The target was a MORN repeat variant from Capnocytophaga. Its binding site was a face of β-strands and adjoining loops, where aromatic and aliphatic side chains lay among charged ones. All structures and effects on binding described here came from computation, and none was tested experimentally.

Target sequence: MKRLEFIKKTGLVAVGLPLLSSFEVFSFTRGYQQVIYPPVDDRFETFDFELFEKLKKLDKDYQKNLAEGNDYVSVVLPDGTYFYIDDSSKTKDYYYIKEFPPYSYFAVAKSYDRRGYITEKGLLGEPRFWEKGRWYYFNKEGKLEKTINYDEVSKFTFEQVEDFCLSKGMKLRRGYNDGRVYTGARIERVYRPGASYNCWEIVYKRETHLDWYRLDLQTGEVLSYNKYDGFRC

Starting binder sequence: GQEELDKKIEELAMKYKEELRKAKSKEELEETYKKYMAIGDKLLREEAEDYERMMEPLTEIFEFLFDKALPKLEEELKKAGQ

Predicted starting complex, target first:
């Protein structure tokens, strides 16, 4: 009998049961863990030059990077939102914006051509570039040309991977992760048509060891688990 | 397949750990890291189905082990008056 079914069936016993109290607390706590995705729509847009100019004033390293030939900003705003904005229009014919809100596991990524016209946009998972949800691609005339829903490759969802990680006592980090020394669980959807290595990949650094899980994209079954012990005494 | 590659990475990581323990300076730790990253790179080029995908977790494992070895070395050097 499932825990919830047991609680429902015993609720009629009416003796101030701790199970009812546990059920209410448990149910209420779970409601606070919703995954919130930043919005991305399919409409045409242009590169936000005004935002770029404003953020240059906030990035202490902008002038140093510019002197080295790199025209970009990388800055965390007071509300915790991270922006990376890159003007590679002169060298690689594009502009790029990544906006990482503090409440999300995903950043909004947008690429633009030399004219500042949107070419593609969608959600990116960290720490590696993996596409989440719907991505929109635009032709040279600024018309929506193609939509790809990257979530279609896995029946086991990101929310289910999040539940798996929490069940293993892993910490999950929302928002921008500035350091490589201390991070939450690194989650990646690894997919290439026909590849034998397709999986949800999870890497988590604990105090004494590193855990590496691979989960099946369709079922969530643990395909492999590897442990790398830092040092044994 | 992937299971076999994972075992080879584990074996390589064990050898890397032993050499990290033998290092007597930060410079020797860094040399050990570079040596074993080169061995790992060659292993992945020869045996990984997707080389670039596998370089990321290999790097994470080796950096994790390095980051655990460095504080221990620094503590040992301090005890020896160095």
């Amino acid at each position: 009998m499932k825990r919830l079914e047991f609680i429902k069936k015993t609720g009629l016993v009416a003796v101030g049961l701790p199970l009812l109290s546990s059920f209410e607390v448990f149910s209420f706590t779970r409601g606070y863990q919703q995954v919130i995705y930043p919005p991305v729509d399919d409409r045409f847009e242009t590169f936000d030059f005004e935002l770029f100019e404003k953020l240059k004033k906030l990035d202490k390293d902008y002038q140093k990077n510019l002197a080295e030939g790199n025209d970009y900003v990388s800055v965390v705003l007071p509300d915790g939102t991270y922006f990376y904005i890159d003007d590679s229009s002169k060298t690689k014919d594009y502009y790029y914006i990544k906006e990482f809100p503090p409440y999300s596991y995903f950043a909004v990524a947008k690429s633009y051509d030399r004219r500042g016209y949107i070419t593609e946009k969608g959600l990116l998972g960290e720490p590696r570039f993996w596409e989440k949800g719907r991505w929109y691609y635009f032709n040279k005339e600024g018309k929506l040309e193609k939509t790809i829903n990257y979530d279609e490759v896995s029946k086991f969802t990101f929310e289910q991977v999040e539940d798996f990680c929490l069940s293993k006592g892993m910490k999950l980090r929302r928002g921008y992760n500035d350091g490589r020394v201390y991070t939450g669980a690194r989650i990646e959807r690894v997919y290439r048509p026909g590849a034998s290595y397709n999986c949800w990949e999870i890497v988590y650094k604990r105090e004494t060891h590193l855990d590496w899980y691979r989960l099946d994209l369709q079922t969530g079954e643990v395909l492999s688990y590897n442990k790398y012990d830092g040092f044994r005494c | 397949g992937q299971e076999e590659l994972d075992k080879k990475i584990e074996e390589l990581a064990m050898k890397y750990k032993e050499e990290l323990r033998k290092a007597k300076s930060k410079e020797e730790l860094e040399e050990t890291y570079k040596k074993y990253m080169a061995i790992g790179d060659k292993l992945l080029r020869e045996e990984a189905e997707d080389y670039e995908r596998m370089m990321e977790p290999l790097t994470e494992i080796f950096e994790f082990l390095f980051d655990k070895a460095l504080p221990k070395l620094e503590e040992e050097l301090k005890k020896a008056g160095q």

The binder, an 82-residue helical miniprotein, met the site through helix 1, helix 3 and the loop preceding helix 3. Each variant was compared with the baseline, the best design up to that point.

The first variant combined Ala13→Val and Arg21→Lys in helix 1, where the original residues lay against the target's Tyr228 and Phe231, respectively. Its predicted grip on the target loosened sharply. No reliable bound arrangement emerged, so neither replacement could be singled out.

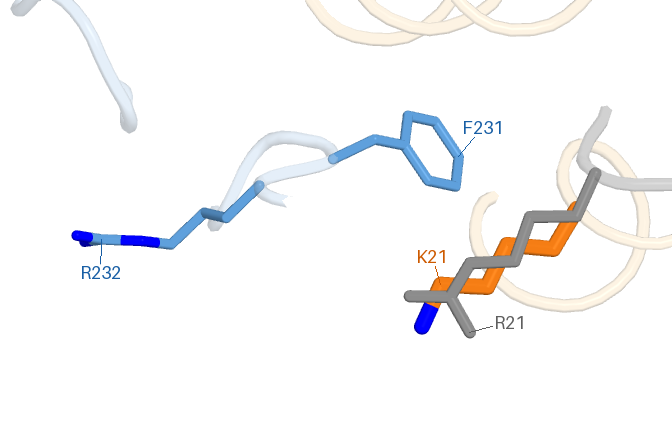
Arg21→Lys near the target's Phe231 and Arg232, with the old side chain in gray, the new one in orange and target residues in blue. Dashes in these pictures mark polar contacts in a single prediction; the text counts only contacts that most of the models share.

Lys68→Gln altered a helix 3 residue that hydrogen-bonded to the backbone of the target's Glu207 and touched Gly230 and Phe231. This was a predicted upgrade to binding and became the baseline. Glutamine kept the Glu207 bond and added one to the Phe231 backbone, while the binder's Phe64 and Leu65 gained contact with Gly230 and Phe231, respectively. An amide, able both to donate and to accept hydrogen bonds, probably suited these exposed backbone groups better than lysine did.

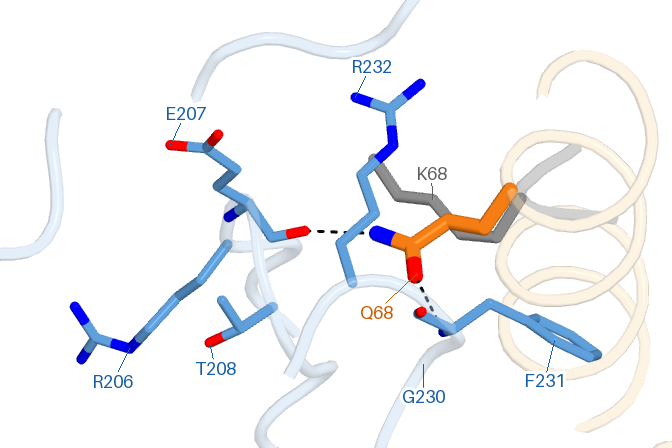
Lys68→Gln among target residues including Glu207, Gly230 and Phe231.

Leu43→Met, Glu60→Met and Pro71→Ala were made together. Leu43 in helix 2 and Pro71 in helix 3 had no persistent target contact, whereas Glu60 in helix 3 touched the target's Val203 and formed a salt bridge with Arg186. With these replacements, binding was expected to be better, and all three were carried forward. Met60 gave up the salt bridge but packed against Tyr182, Arg186 and Val203, while the other two positions stayed off the interface. Added nonpolar contact may have helped, as may removing a proline from a helix, but the contributions were not separated.

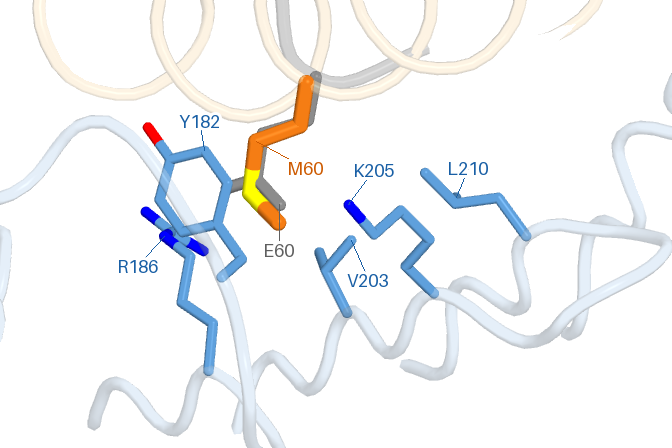
Glu60→Met beside the target's Tyr182, Arg186 and Val203.

Glu10→Val, Glu49→Val and Met60→Lys followed. Glu10 in helix 1 grazed the target's Tyr228, Glu49 in the loop rested on Tyr197, and Met60 lay across Tyr182, Arg186 and Val203. The computed change in binding was a large decrease. The complex could not be modeled confidently; repulsion between Lys60 and the target's Arg186 was one possible cause.

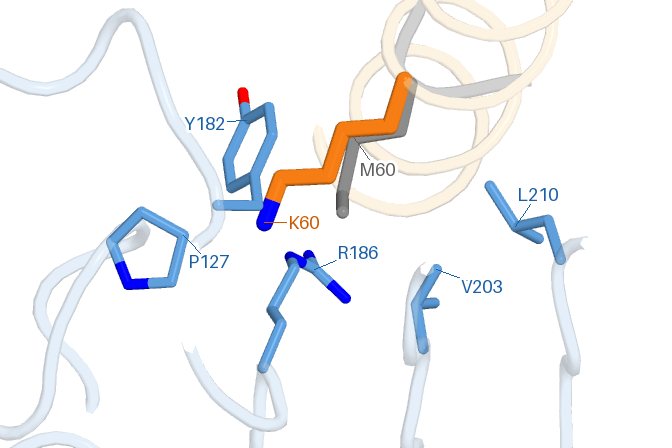
Met60→Lys, overlaid on the baseline pose, near the target's Tyr182, Arg186 and Val203.

Lys17→Leu replaced a helix 1 residue that hydrogen-bonded to the backbone of the target's Asp229 and Gly230 and touched Phe231. The modeled grip became much looser. Leucine touched only Gly230, and despite some new contacts elsewhere, the binder's Leu20, Ile61 and Phe64 lost packing against Phe231, Leu210 and Gly230, respectively. The lysine amino group had probably anchored this target loop through bonds that leucine cannot make.

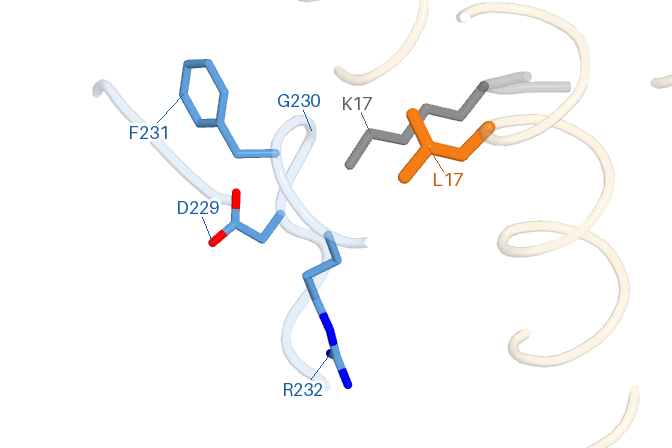
Lys17→Leu beside the target's Asp229, Gly230 and Phe231.

Glu10→Asn changed the helix 1 residue that only brushed the target's Tyr228. It was predicted to be neutral for binding and was not retained. Asparagine hydrogen-bonded to Asn226 and Tyr228 and packed against the latter, while the binder's Leu65 lost contact with Phe231. The new bonds may have done little more than replace bonds to water.

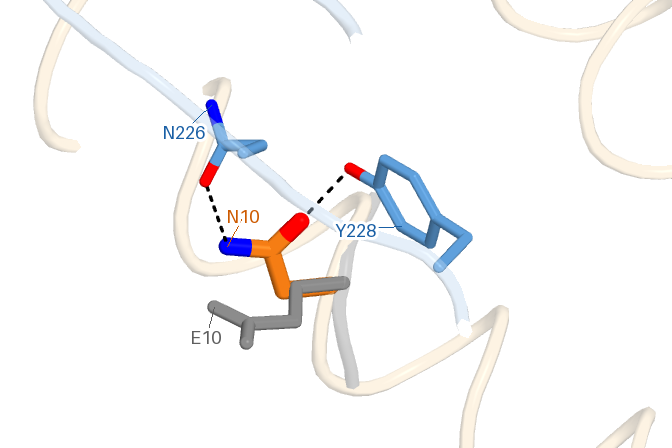
Glu10→Asn next to the target's Asn226 and Tyr228.

Ala13→Val was then made alone, at the helix 1 position facing the target's Tyr228. Binding was expected to be comparable, and the baseline stood. Valine kept that contact and the binder's Ile9 and Pro57 gained packing, but Lys17 lost its bond to the target's Gly230 and Gln68 its packing on Phe231. This apparent tolerance of valine cast suspicion on Arg21→Lys in the first variant, although the baseline had changed in between.

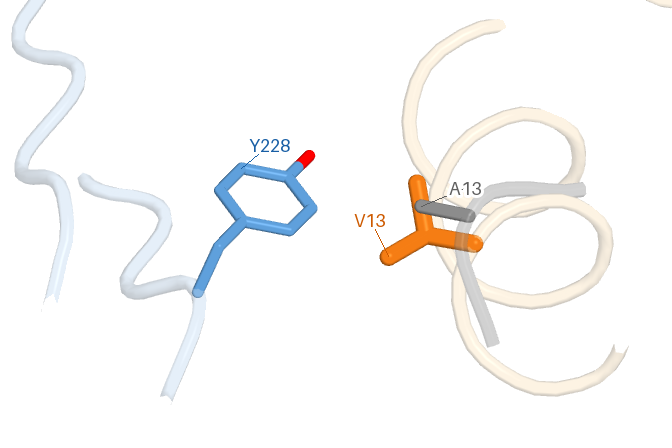
Ala13→Val against the target's Tyr228.

Glu49→Ile was paired with Phe64→Thr. Glu49 touched the target's Tyr197, and Phe64 in helix 3 lay among Lys205, His209, Leu210 and Gly230. The predicted change in binding was a steep decrease. No dependable complex was obtained. Threonine may have been too small to fill the space of the ring, though the loop replacement could also have contributed.

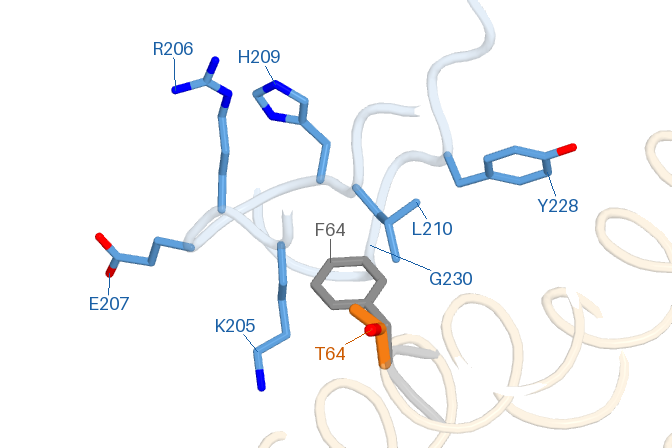
Phe64→Thr, overlaid on the baseline pose, near the target's Lys205, His209, Leu210 and Gly230.

Another variant carried Glu10→Ile, Arg53→Tyr and Met60→Val. Glu10 skimmed the target's Tyr228, and Met60 covered Tyr182, Arg186 and Val203. Arg53 in helix 3 formed a salt bridge with Glu201 and touched Arg128, Val190 and Tyr197, although it lay near the like-charged Arg214. The computed grip slackened greatly. The binder's placement was uncertain, but tyrosine could not have kept the salt bridge, and valine may have lacked methionine's reach.

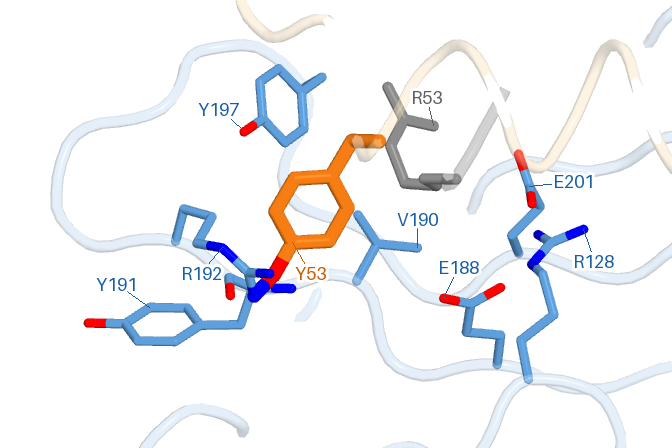
Arg53→Tyr among target residues including Arg128, Val190, Tyr197 and Glu201.

Glu56→Asp, Phe64→Met and Lys72→Ala all fell in helix 3. Glu56 paired with the target's Arg186 and touched Pro127 and Arg128, Phe64 sat by Lys205, His209, Leu210 and Gly230, and Lys72 leaned on Phe231. The set amounted to a severe predicted downgrade. No credible binding mode was found, and lost packing at any of the three positions might have been responsible.

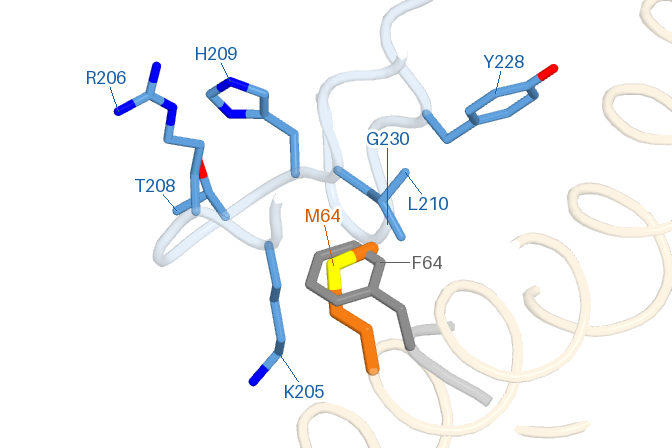
Phe64→Met near the target's Lys205, His209, Leu210 and Gly230.

Arg53→Lys and Phe64→Tyr changed the binder's partner for the target's Glu201 and its ring beside His209 and Leu210. With both made, binding was expected to be far poorer. The model did not settle on a position for the binder. Although charge and aromaticity were preserved, lysine's shorter reach or tyrosine's added hydroxyl may have fitted badly.

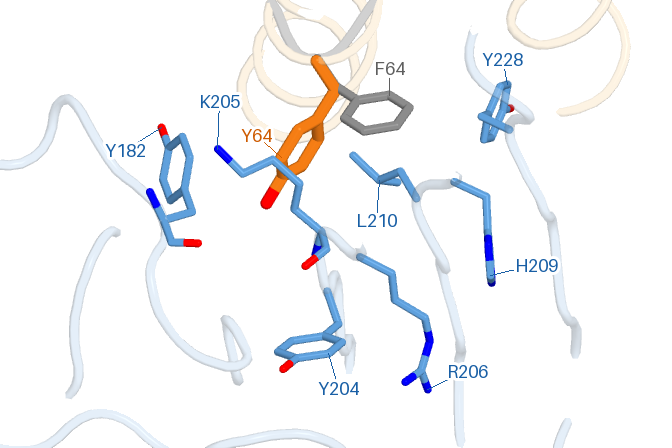
Phe64→Tyr, overlaid on the baseline pose, near the target's Lys205, His209 and Leu210.

Arg53→Gln, Ile61→Thr and Ala69→Phe were combined in helix 3. Arg53 paired with the target's Glu201, Ile61 touched Leu210, Trp212 and Tyr228, and Ala69 faced Phe231. Computed binding decreased greatly. With no trustworthy structure, a lost salt bridge, a polar group on a nonpolar patch and crowding at Phe231 all remained possible explanations.

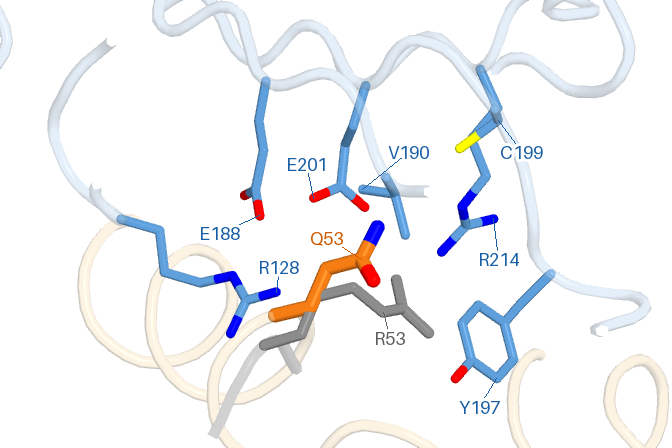
Arg53→Gln, overlaid on the baseline pose, near the target's Val190, Tyr197, Glu201 and Arg214.

Glu56→Asp was next joined by Phe64→Leu and Leu65→Phe. In the baseline, Glu56 paired with the target's Arg186, Phe64 spanned Lys205, His209, Leu210 and Gly230, and Leu65 touched Phe231. The predicted grip loosened considerably. Asp56 formed salt bridges with Arg128 and Arg186, but Leu64 retained only Lys205 and His209, and Phe65 lay against Tyr228, Asp229 and Gly230 instead of Phe231. A ring at position 65 apparently did not substitute for one at 64, although no replacement was isolated.

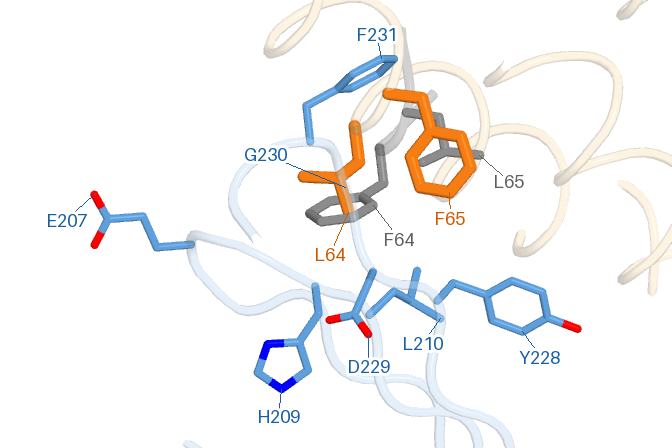
Phe64→Leu and Leu65→Phe near the target's His209, Leu210, Tyr228, Gly230 and Phe231.

Glu49→Ala shortened the loop residue resting on the target's Tyr197. The replacement was neutral for modeled binding and was not adopted. Alanine still touched Tyr197, while the binder's Arg53 lost that contact and Pro57 gained one with Val203. The carboxylate at position 49 therefore seemed dispensable.

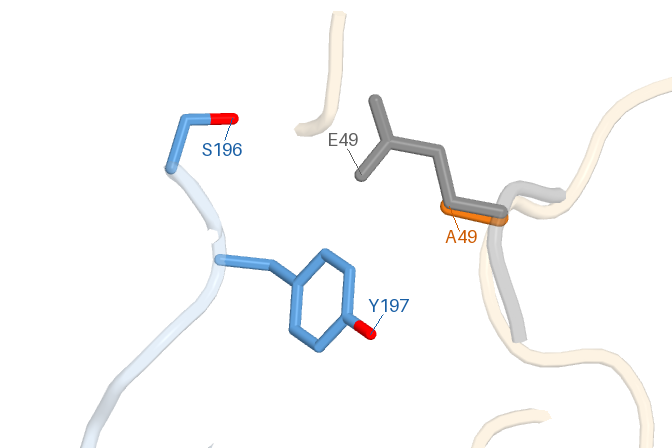
Glu49→Ala beside the target's Ser196 and Tyr197.

Glu10→Asn was also combined with Pro57→Ile. Glu10 made only glancing contact with the target's Tyr228, and Pro57 in helix 3 lay against Trp212. With this pair, binding was expected to be better, and both replacements were kept. Asn10 again bonded to Asn226 and Tyr228, and Ile57 packed against Glu201 as well as Trp212. Nearby contacts shifted, with the binder's Asp6 gaining packing on Trp212 and Ile61 losing it on Leu210. Because Glu10→Asn alone had been neutral, the gain probably depended on isoleucine, by itself or together with Asn10. It offered more nonpolar surface and restored a backbone hydrogen-bond donor to the helix.

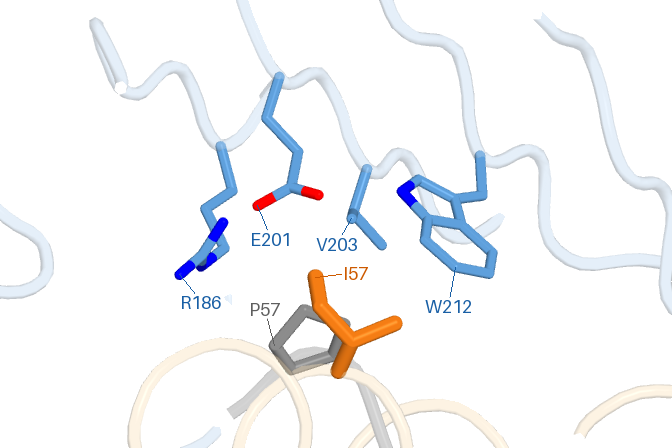
Pro57→Ile near the target's Glu201, Val203 and Trp212.

This variant was the best overall, with a confidently modeled interface and far better predicted binding than the starting design. It carried Glu10→Asn, Leu43→Met, Pro57→Ile, Glu60→Met, Lys68→Gln and Pro71→Ala.

Final binder sequence: GQEELDKKINELAMKYKEELRKAKSKEELEETYKKYMAIGDKMLREEAEDYERMMEILTMIFEFLFDQALAKLEEELKKAGQ

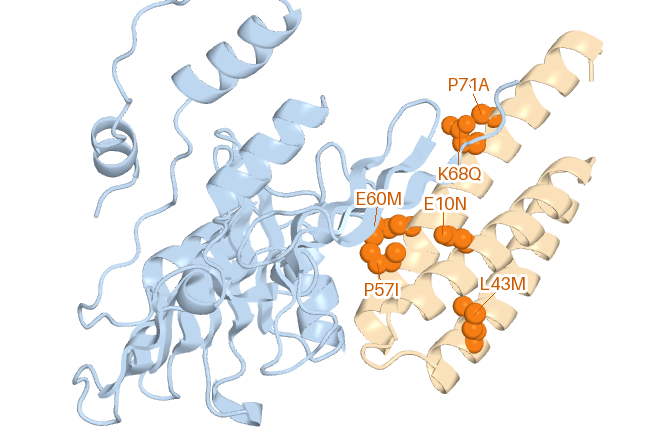
The final complex, with the target in pale blue, the binder in pale orange and side chains differing from the start as orange spheres.

Taken together, the predictions favored a nonpolar face on helix 3, with the binder's Met54 and Ile57 on the target's Trp212, Met60 over Tyr182 and Val203, Ile61 on Tyr228, and Phe64 beside His209 and Leu210. They also favored hydrogen bonds to the backbone of the target's loops from Lys17 and Gln68, the two positions most clearly supported by single replacements. Around this core, the binder's Arg53, Glu56 and Asp6 complemented the target's Glu201, Arg186 and Arg214, respectively, while Leu20, Arg21, Ala69 and Lys72 enclosed Phe231. Binder positions 10, 13 and 49 tolerated asparagine, valine and alanine, respectively. The models argued against leucine at 17 and, more tentatively, against lysine at 21, lysine or valine at 60, and any replacement of Arg53 or Phe64, since these were tried only alongside other changes.